Engineer: The binder, an antibody Fv, covers a helix and a neighbouring strand on a plasmid stabilization system protein from Marinomonas.

The target sequence is: MGSTAYGAECSDKKSMEVADEYSQALMNGEVFKRAKVLKRHHPSKRKEVASYIKAGDLYYTIYTLVSNDCVAHMIKRTKGRY

The starting antibody is: VH: QVQLVQSGAEVKKPGSSVKVSCKASGGIFSSYMISWVRQAPGQGLEWMGWIIVASDNTNYAQKFQGRVIITADESSNTAYMELNSLKSEDTAVYYCAKSPLTFSAGSGGHLDGWLDIWGQGTMVTVSS VL: DIVLTQTPLSLPVSLGDQASISCRSSQSLLHSNGNTYLHWYLQKPGQSPKLLIYKVSNRYSGVPDRFSGSGSGTDFTLKISRVEAEDLGVYFCSQNLYGAPETFGAGTKLELK

Folding the sequences together gives this model.
């Protein structure tokens, strides 16, 4: 059971998991710090999640929006930092 | 709504280079994968390569490796495709297209990559 | 590279006919994640290609329900239940199983008899 039911909320745990998987694939990188749910939207039940990705020698924060059916997409990315 | 607008038609001599632009409006450019696909007159579609804007990660079709350079400029929301050492066989309409890079649970890290929005095309004619 | 073979290359129809277009892949397009990465595009005369169907059977937003996709593994079909004039053009299947390289079938031209 990977996804929440139709009309249900994507749990914080699952939202962080899909955000991290998305962000690793997007950046071809690895998580270096636990993701964090930053904001919960109502009534849509969307969540903003920060993922922390090392890609090459640089460290990024990837901000995603996770839908109530656990679909993630990027809304913002920081510049890479050493 | 997302639009991709390409630079105008070009006429080039063999051995020269062309650089086609693809300006995005709407949406979040840094979240896109931009693909380049060409179509010779009367022929089918041929994938040239793509760029993931957020990471500058590129992938090129083997046929074009060494001749094609795909770049993106986040400050102008514009992707570019440069094709070097042009030959008459490179006469084609060049399209940019974007993928909706999303991720759903259970996809195993495979980003969604079908081409949902296309530019209008840029005719490049290579003749002496 | 994964080769996609479309048949027929030309499909003459009358308006209101059902049309069926085949795409065969040189290897399975089933990913280990359970998805099959086969897509369909329509290019109308003088226009850019437009997405119709993604992942075998999912209609893209705004695509009429007279379009349906089916198949699995290596064999795929696009059907149009009642052809309308706006459906005329060239249909391409494509795949992105490994993300790269992407490949396209040669196209099927749907045209009036």

Numbering runs sequentially along each chain. What meets what?

Analyst: These structures and binding effects are computed, not measured, and may be mistaken. Heavy-chain loops cover the target's helix from Val18 to Met27 and its strand from Ala72 to Arg77. This design is our baseline.

Engineer: Does heavy-chain A54E reduce binding?

Analyst: Yes, predicted binding falls sharply. Ala54, in CDR-H2, nestles against target Leu26 and Met74, and its backbone hydrogen-bonds to Arg77. With glutamate, no reliable pose emerges. A long, charged side chain probably fits this greasy spot poorly, even with arginine nearby.

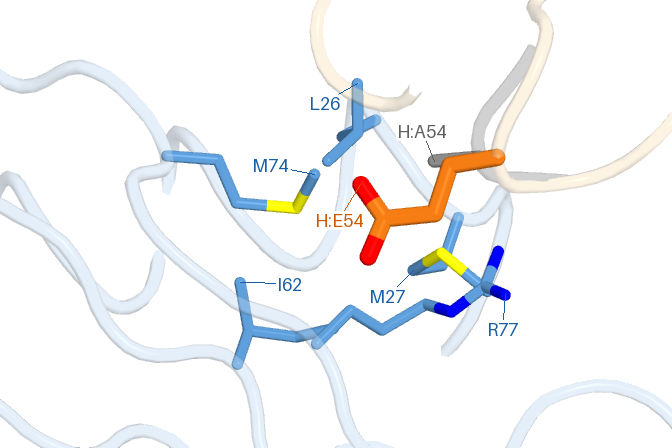
Heavy-chain A54E overlaid on the baseline pose near target Leu26, Met74 and Arg77, with the old side chain gray, the new one orange and target residues blue. In every panel, a dashed line is a polar contact in that particular model; the text follows the consensus of the predictions, so the two can differ.

Engineer: Is heavy-chain L111I likely to gain or lose affinity?

Analyst: Likely to lose it. Leu111, in CDR-H3, rests on target Tyr22 and Ala25, whereas the isoleucine design has no dependable placement. Both are hydrophobic, so leucine's shape may matter.

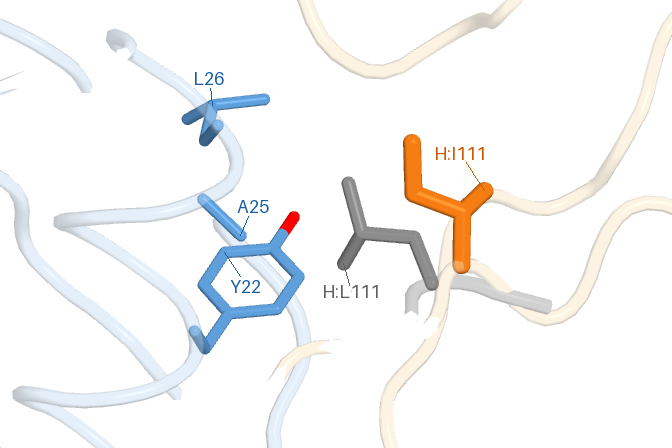
Heavy-chain L111I beside target Tyr22, Ala25 and Leu26.

Engineer: Should I prioritize heavy-chain V53S?

Analyst: No, predicted binding falls. Val53, in CDR-H2, only grazes target Arg77, and serine leaves the pose uncertain. So faint a contact explains little; valine may support the loop itself.

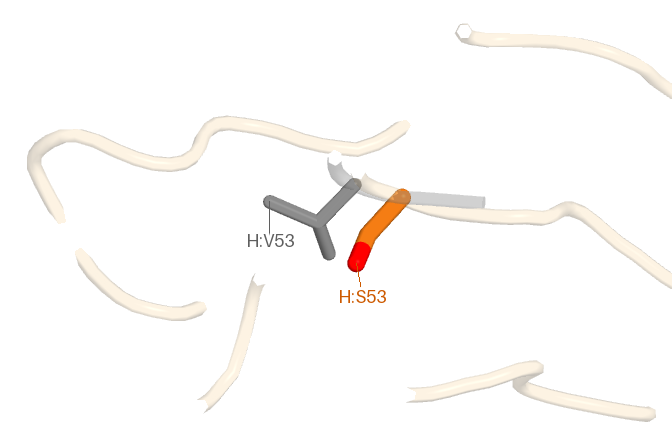
Heavy-chain V53S, with no target residue close enough to draw.

Engineer: Consider heavy-chain V53Q. Does it raise, lower or preserve binding?

Analyst: It lowers predicted binding greatly, with no trustworthy pose. Both a smaller and a larger polar residue fare worse, suggesting that the loop prefers a compact hydrophobic one here.

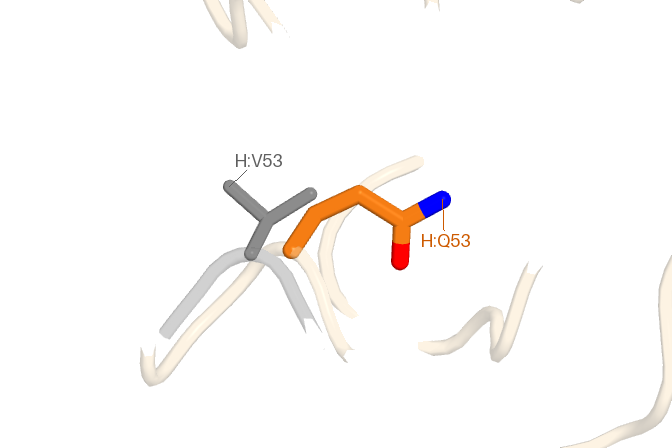
Heavy-chain V53Q, with no target residue within drawing range.

Engineer: So if I introduce heavy-chain S55D, does binding go down?

Analyst: Yes, it is predicted to drop steeply. Ser55, in CDR-H2, hydrogen-bonds to the backbone of target Leu26 and lies against Met27. The aspartate design finds no settled position, perhaps because a carboxylate cannot donate a hydrogen bond as the hydroxyl can.

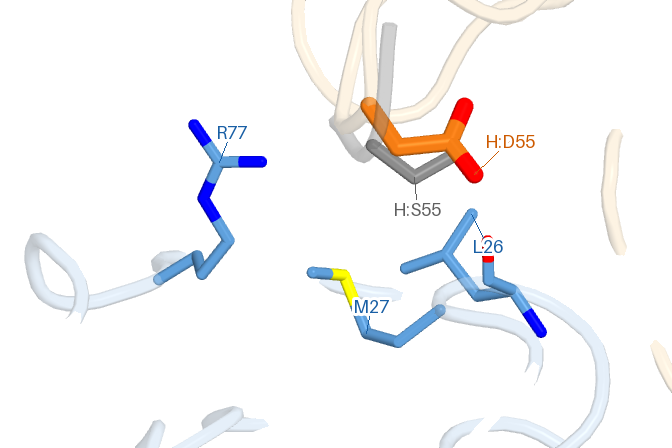
Heavy-chain S55D near target Leu26, Met27 and Arg77.

Engineer: If heavy-chain L101W were made, would binding suffer?

Analyst: Yes, it is expected to. Leu101, in CDR-H3, brushes target Tyr22, Leu26, Ala72 and His73. Tryptophan gives no clear pose; its double ring may be too bulky between helix and strand.

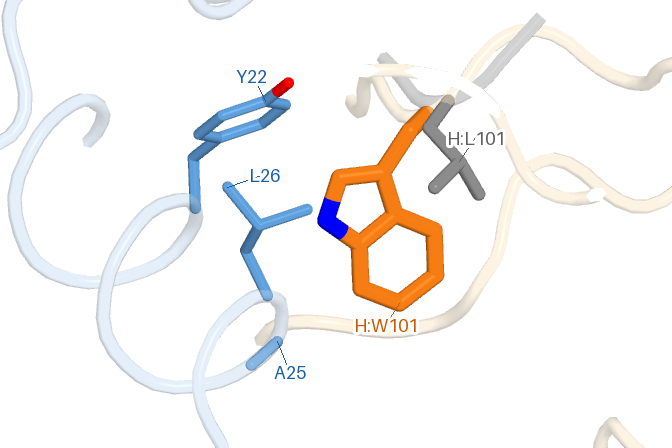
Heavy-chain L101W beside target Tyr22, Ala25 and Leu26.

Engineer: Does heavy-chain I52W reduce binding?

Analyst: Yes, the prediction is weaker binding. Ile52, in CDR-H2, skims target Leu26, and with tryptophan the arrangement becomes doubtful. A light contact may not mean there is room to fill.

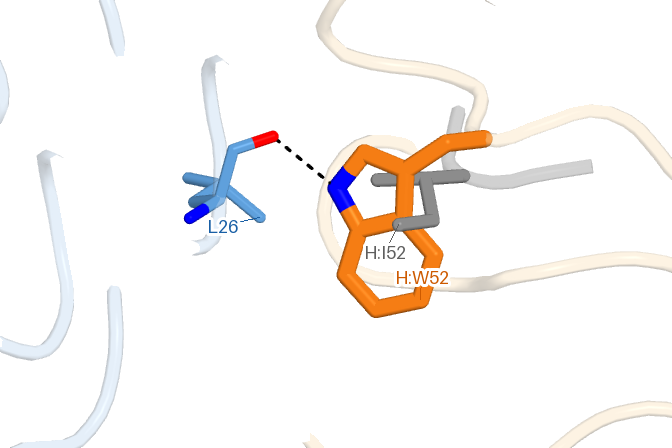
Heavy-chain I52W next to target Leu26.

Engineer: Would heavy-chain S31D gain or lose affinity?

Analyst: It is likely to lose a great deal. Ser31, in CDR-H1, sits against target Met74, while the aspartate design cannot be placed reliably. Burying a charge against methionine is probably costly.

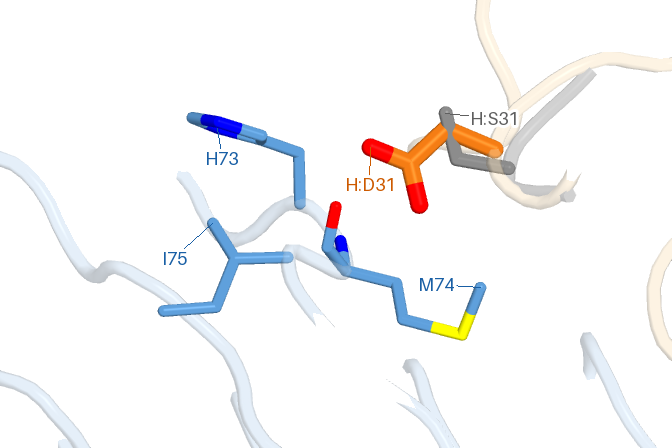
Heavy-chain S31D overlaid on the baseline pose near target His73, Met74 and Ile75.

Engineer: Is heavy-chain L111N worth prioritizing?

Analyst: No, computed binding falls. Asparagine puts a polar amide where leucine covers target Tyr22 and Ala25, and the pose is unresolved. Together with isoleucine, this suggests the patch wants both leucine's shape and its hydrophobicity.

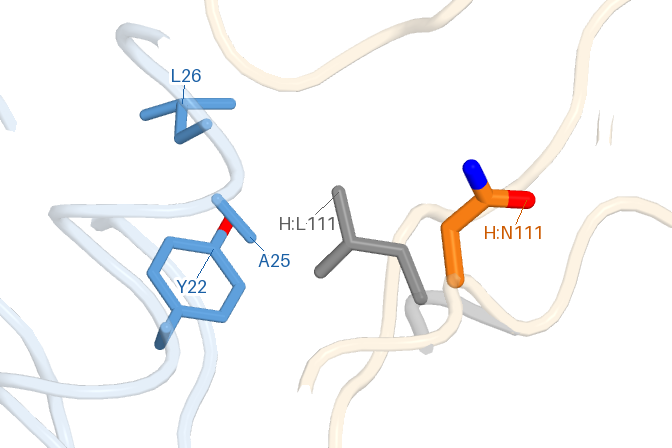
Heavy-chain L111N beside target Tyr22, Ala25 and Leu26.

Engineer: Consider heavy-chain S55F. What happens to binding?

Analyst: Predicted binding is far lower, with no convincing pose. Like aspartate, phenylalanine is larger than serine and lacks its hydroxyl, so either crowding or losing the hydrogen bond to target Leu26 could explain both results.

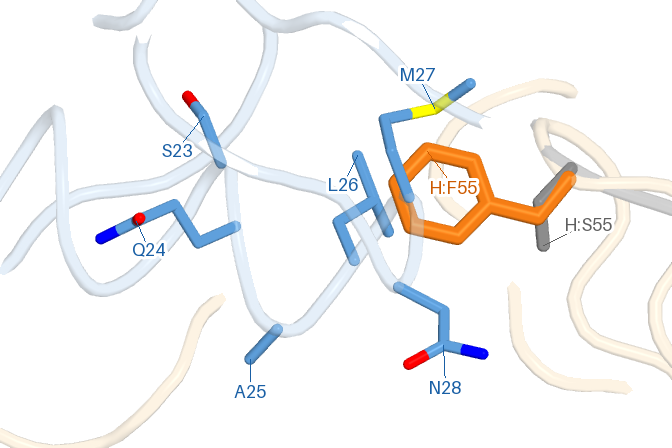
Heavy-chain S55F overlaid on the baseline pose near target Ala25, Leu26, Met27 and Asn28.

Engineer: If I introduce heavy-chain S31I, does binding go down?

Analyst: Yes, it drops in the prediction, though less than with aspartate. Isoleucine might seem a natural partner for target Met74, yet its pose is unreliable. Serine's small size probably matters, with charge an added penalty.

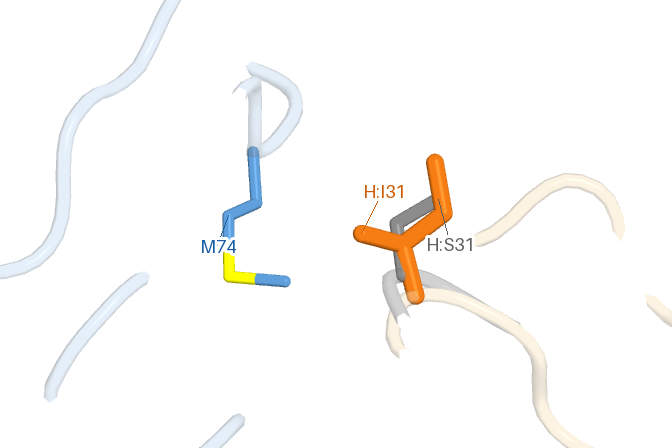
Heavy-chain S31I next to target Met74.

Engineer: With heavy-chain P100L, would binding suffer?

Analyst: No, predicted binding improves greatly. Pro100, in CDR-H3, has no consistent contact with the target, whereas leucine leans on target His73. Its longer hydrophobic side chain likely supplies the reach, and removing proline may also free the backbone. This design becomes the baseline.

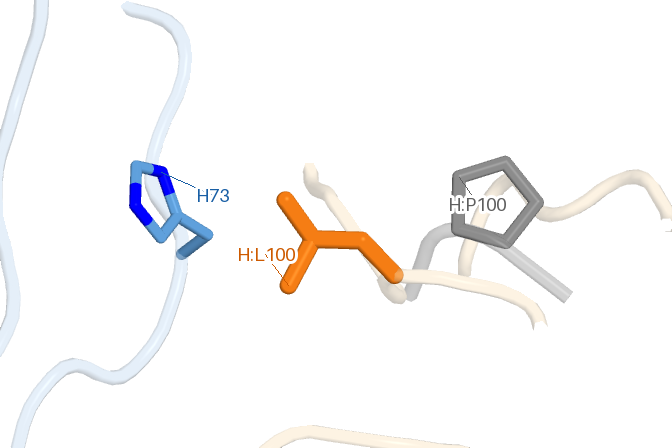
Heavy-chain P100L beside target His73.

Engineer: On that baseline, does heavy-chain F103L reduce binding?

Analyst: No, it increases predicted binding. Phe103, in CDR-H3, touches target Val18, Glu21 and Tyr22, and forms a backbone-to-backbone hydrogen bond with Ala72. Leucine keeps all of these except Val18. Losing a contact does not explain a gain, but a slimmer, nonaromatic side chain may sit more comfortably. The baseline now carries both swaps.

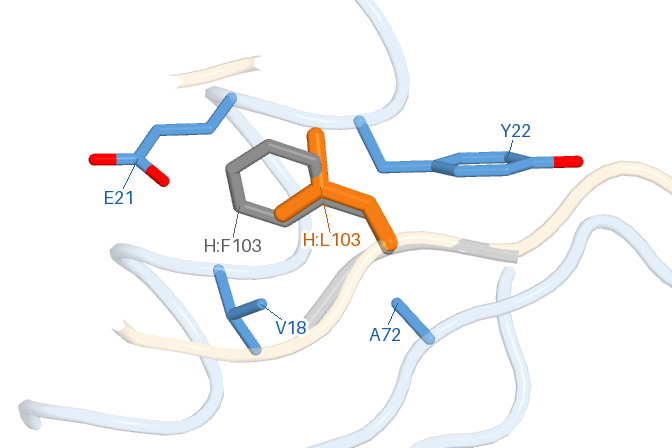
Heavy-chain F103L among target Val18, Glu21, Tyr22 and Ala72.

Engineer: Is heavy-chain L103M likely to gain or lose affinity?

Analyst: Likely to gain. Methionine keeps leucine's contacts with target Glu21 and Tyr22 and the backbone bond to Ala72, while heavy-chain Ala105 gains a contact with target Val18. A flexible, unbranched side chain may let the loop settle closer. Met103 joins Leu100 in the baseline.

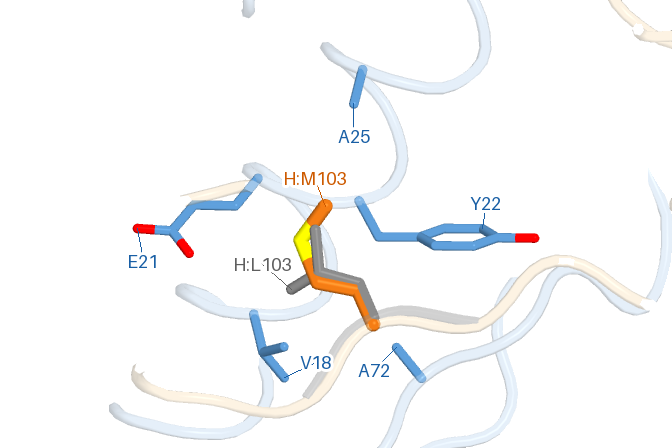
Heavy-chain L103M among target Val18, Glu21, Tyr22, Ala25 and Ala72.

Engineer: Should I prioritize heavy-chain A105P?

Analyst: No, modelled binding falls. Ala105, in CDR-H3, touches target Val18 and Cys70 and hydrogen-bonds to Cys70, backbone to backbone. Proline still touches Cys70 but loses the bond and the Val18 contact. It has no backbone NH to donate, which probably accounts for the lost bond. The baseline stays.

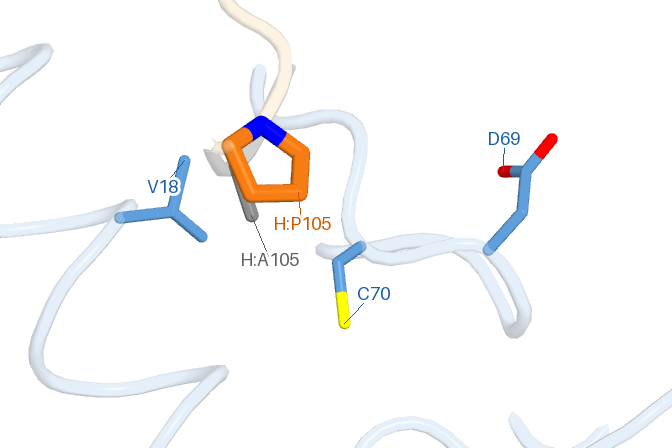
Heavy-chain A105P near target Val18, Asp69 and Cys70.

Engineer: Which design comes out best overall?

Analyst: The one with heavy-chain P100L and F103M, the latter reached by way of leucine. Its predicted binding is far better than the starting design's, and its interface is modelled with confidence.

Its sequence is: VH: QVQLVQSGAEVKKPGSSVKVSCKASGGIFSSYMISWVRQAPGQGLEWMGWIIVASDNTNYAQKFQGRVIITADESSNTAYMELNSLKSEDTAVYYCAKSLLTMSAGSGGHLDGWLDIWGQGTMVTVSS VL: DIVLTQTPLSLPVSLGDQASISCRSSQSLLHSNGNTYLHWYLQKPGQSPKLLIYKVSNRYSGVPDRFSGSGSGTDFTLKISRVEAEDLGVYFCSQNLYGAPETFGAGTKLELK

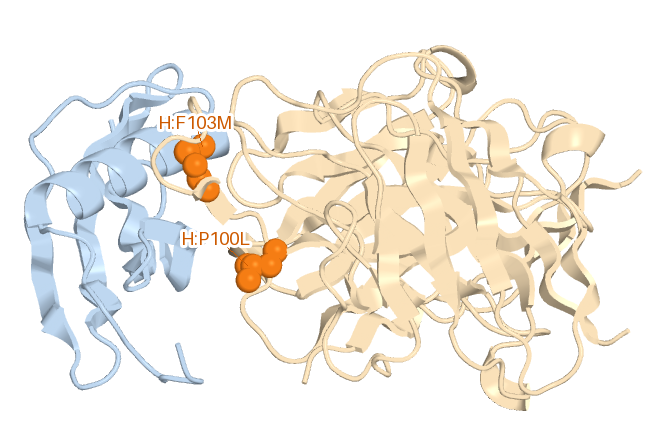
The whole final complex, with the target pale blue, the binder pale orange and the side chains that differ from the start as orange spheres.

Engineer: So what does this target want from a binder?

Analyst: The predictions favor hydrophobic packing combined with backbone hydrogen bonds, all from the heavy chain. In CDR-H3, that means Leu100 against target His73, flexible Met103 against Glu21 and Tyr22, small Ala105 against Val18 and Cys70, and Leu111 over Tyr22 and Ala25. The backbones of heavy-chain Leu101, Met103 and Ala105 bond to target Tyr22, Ala72 and Cys70, respectively.

Around target Leu26, Met27 and Met74, they favor small side chains: heavy-chain Ser31, Ala54 and Ser55, the last with its hydroxyl intact. Heavy-chain Ile28 against target Ile75, and the salt bridge from framework Glu74 to target Arg77, also persist, though no swap tests them.

At heavy-chain positions, the predictions argue against acidic residues at 31, 54 and 55, added bulk at 31, 52, 55 and 101, polar residues at 53 and 111, isoleucine at 111, and proline at 100 or 105.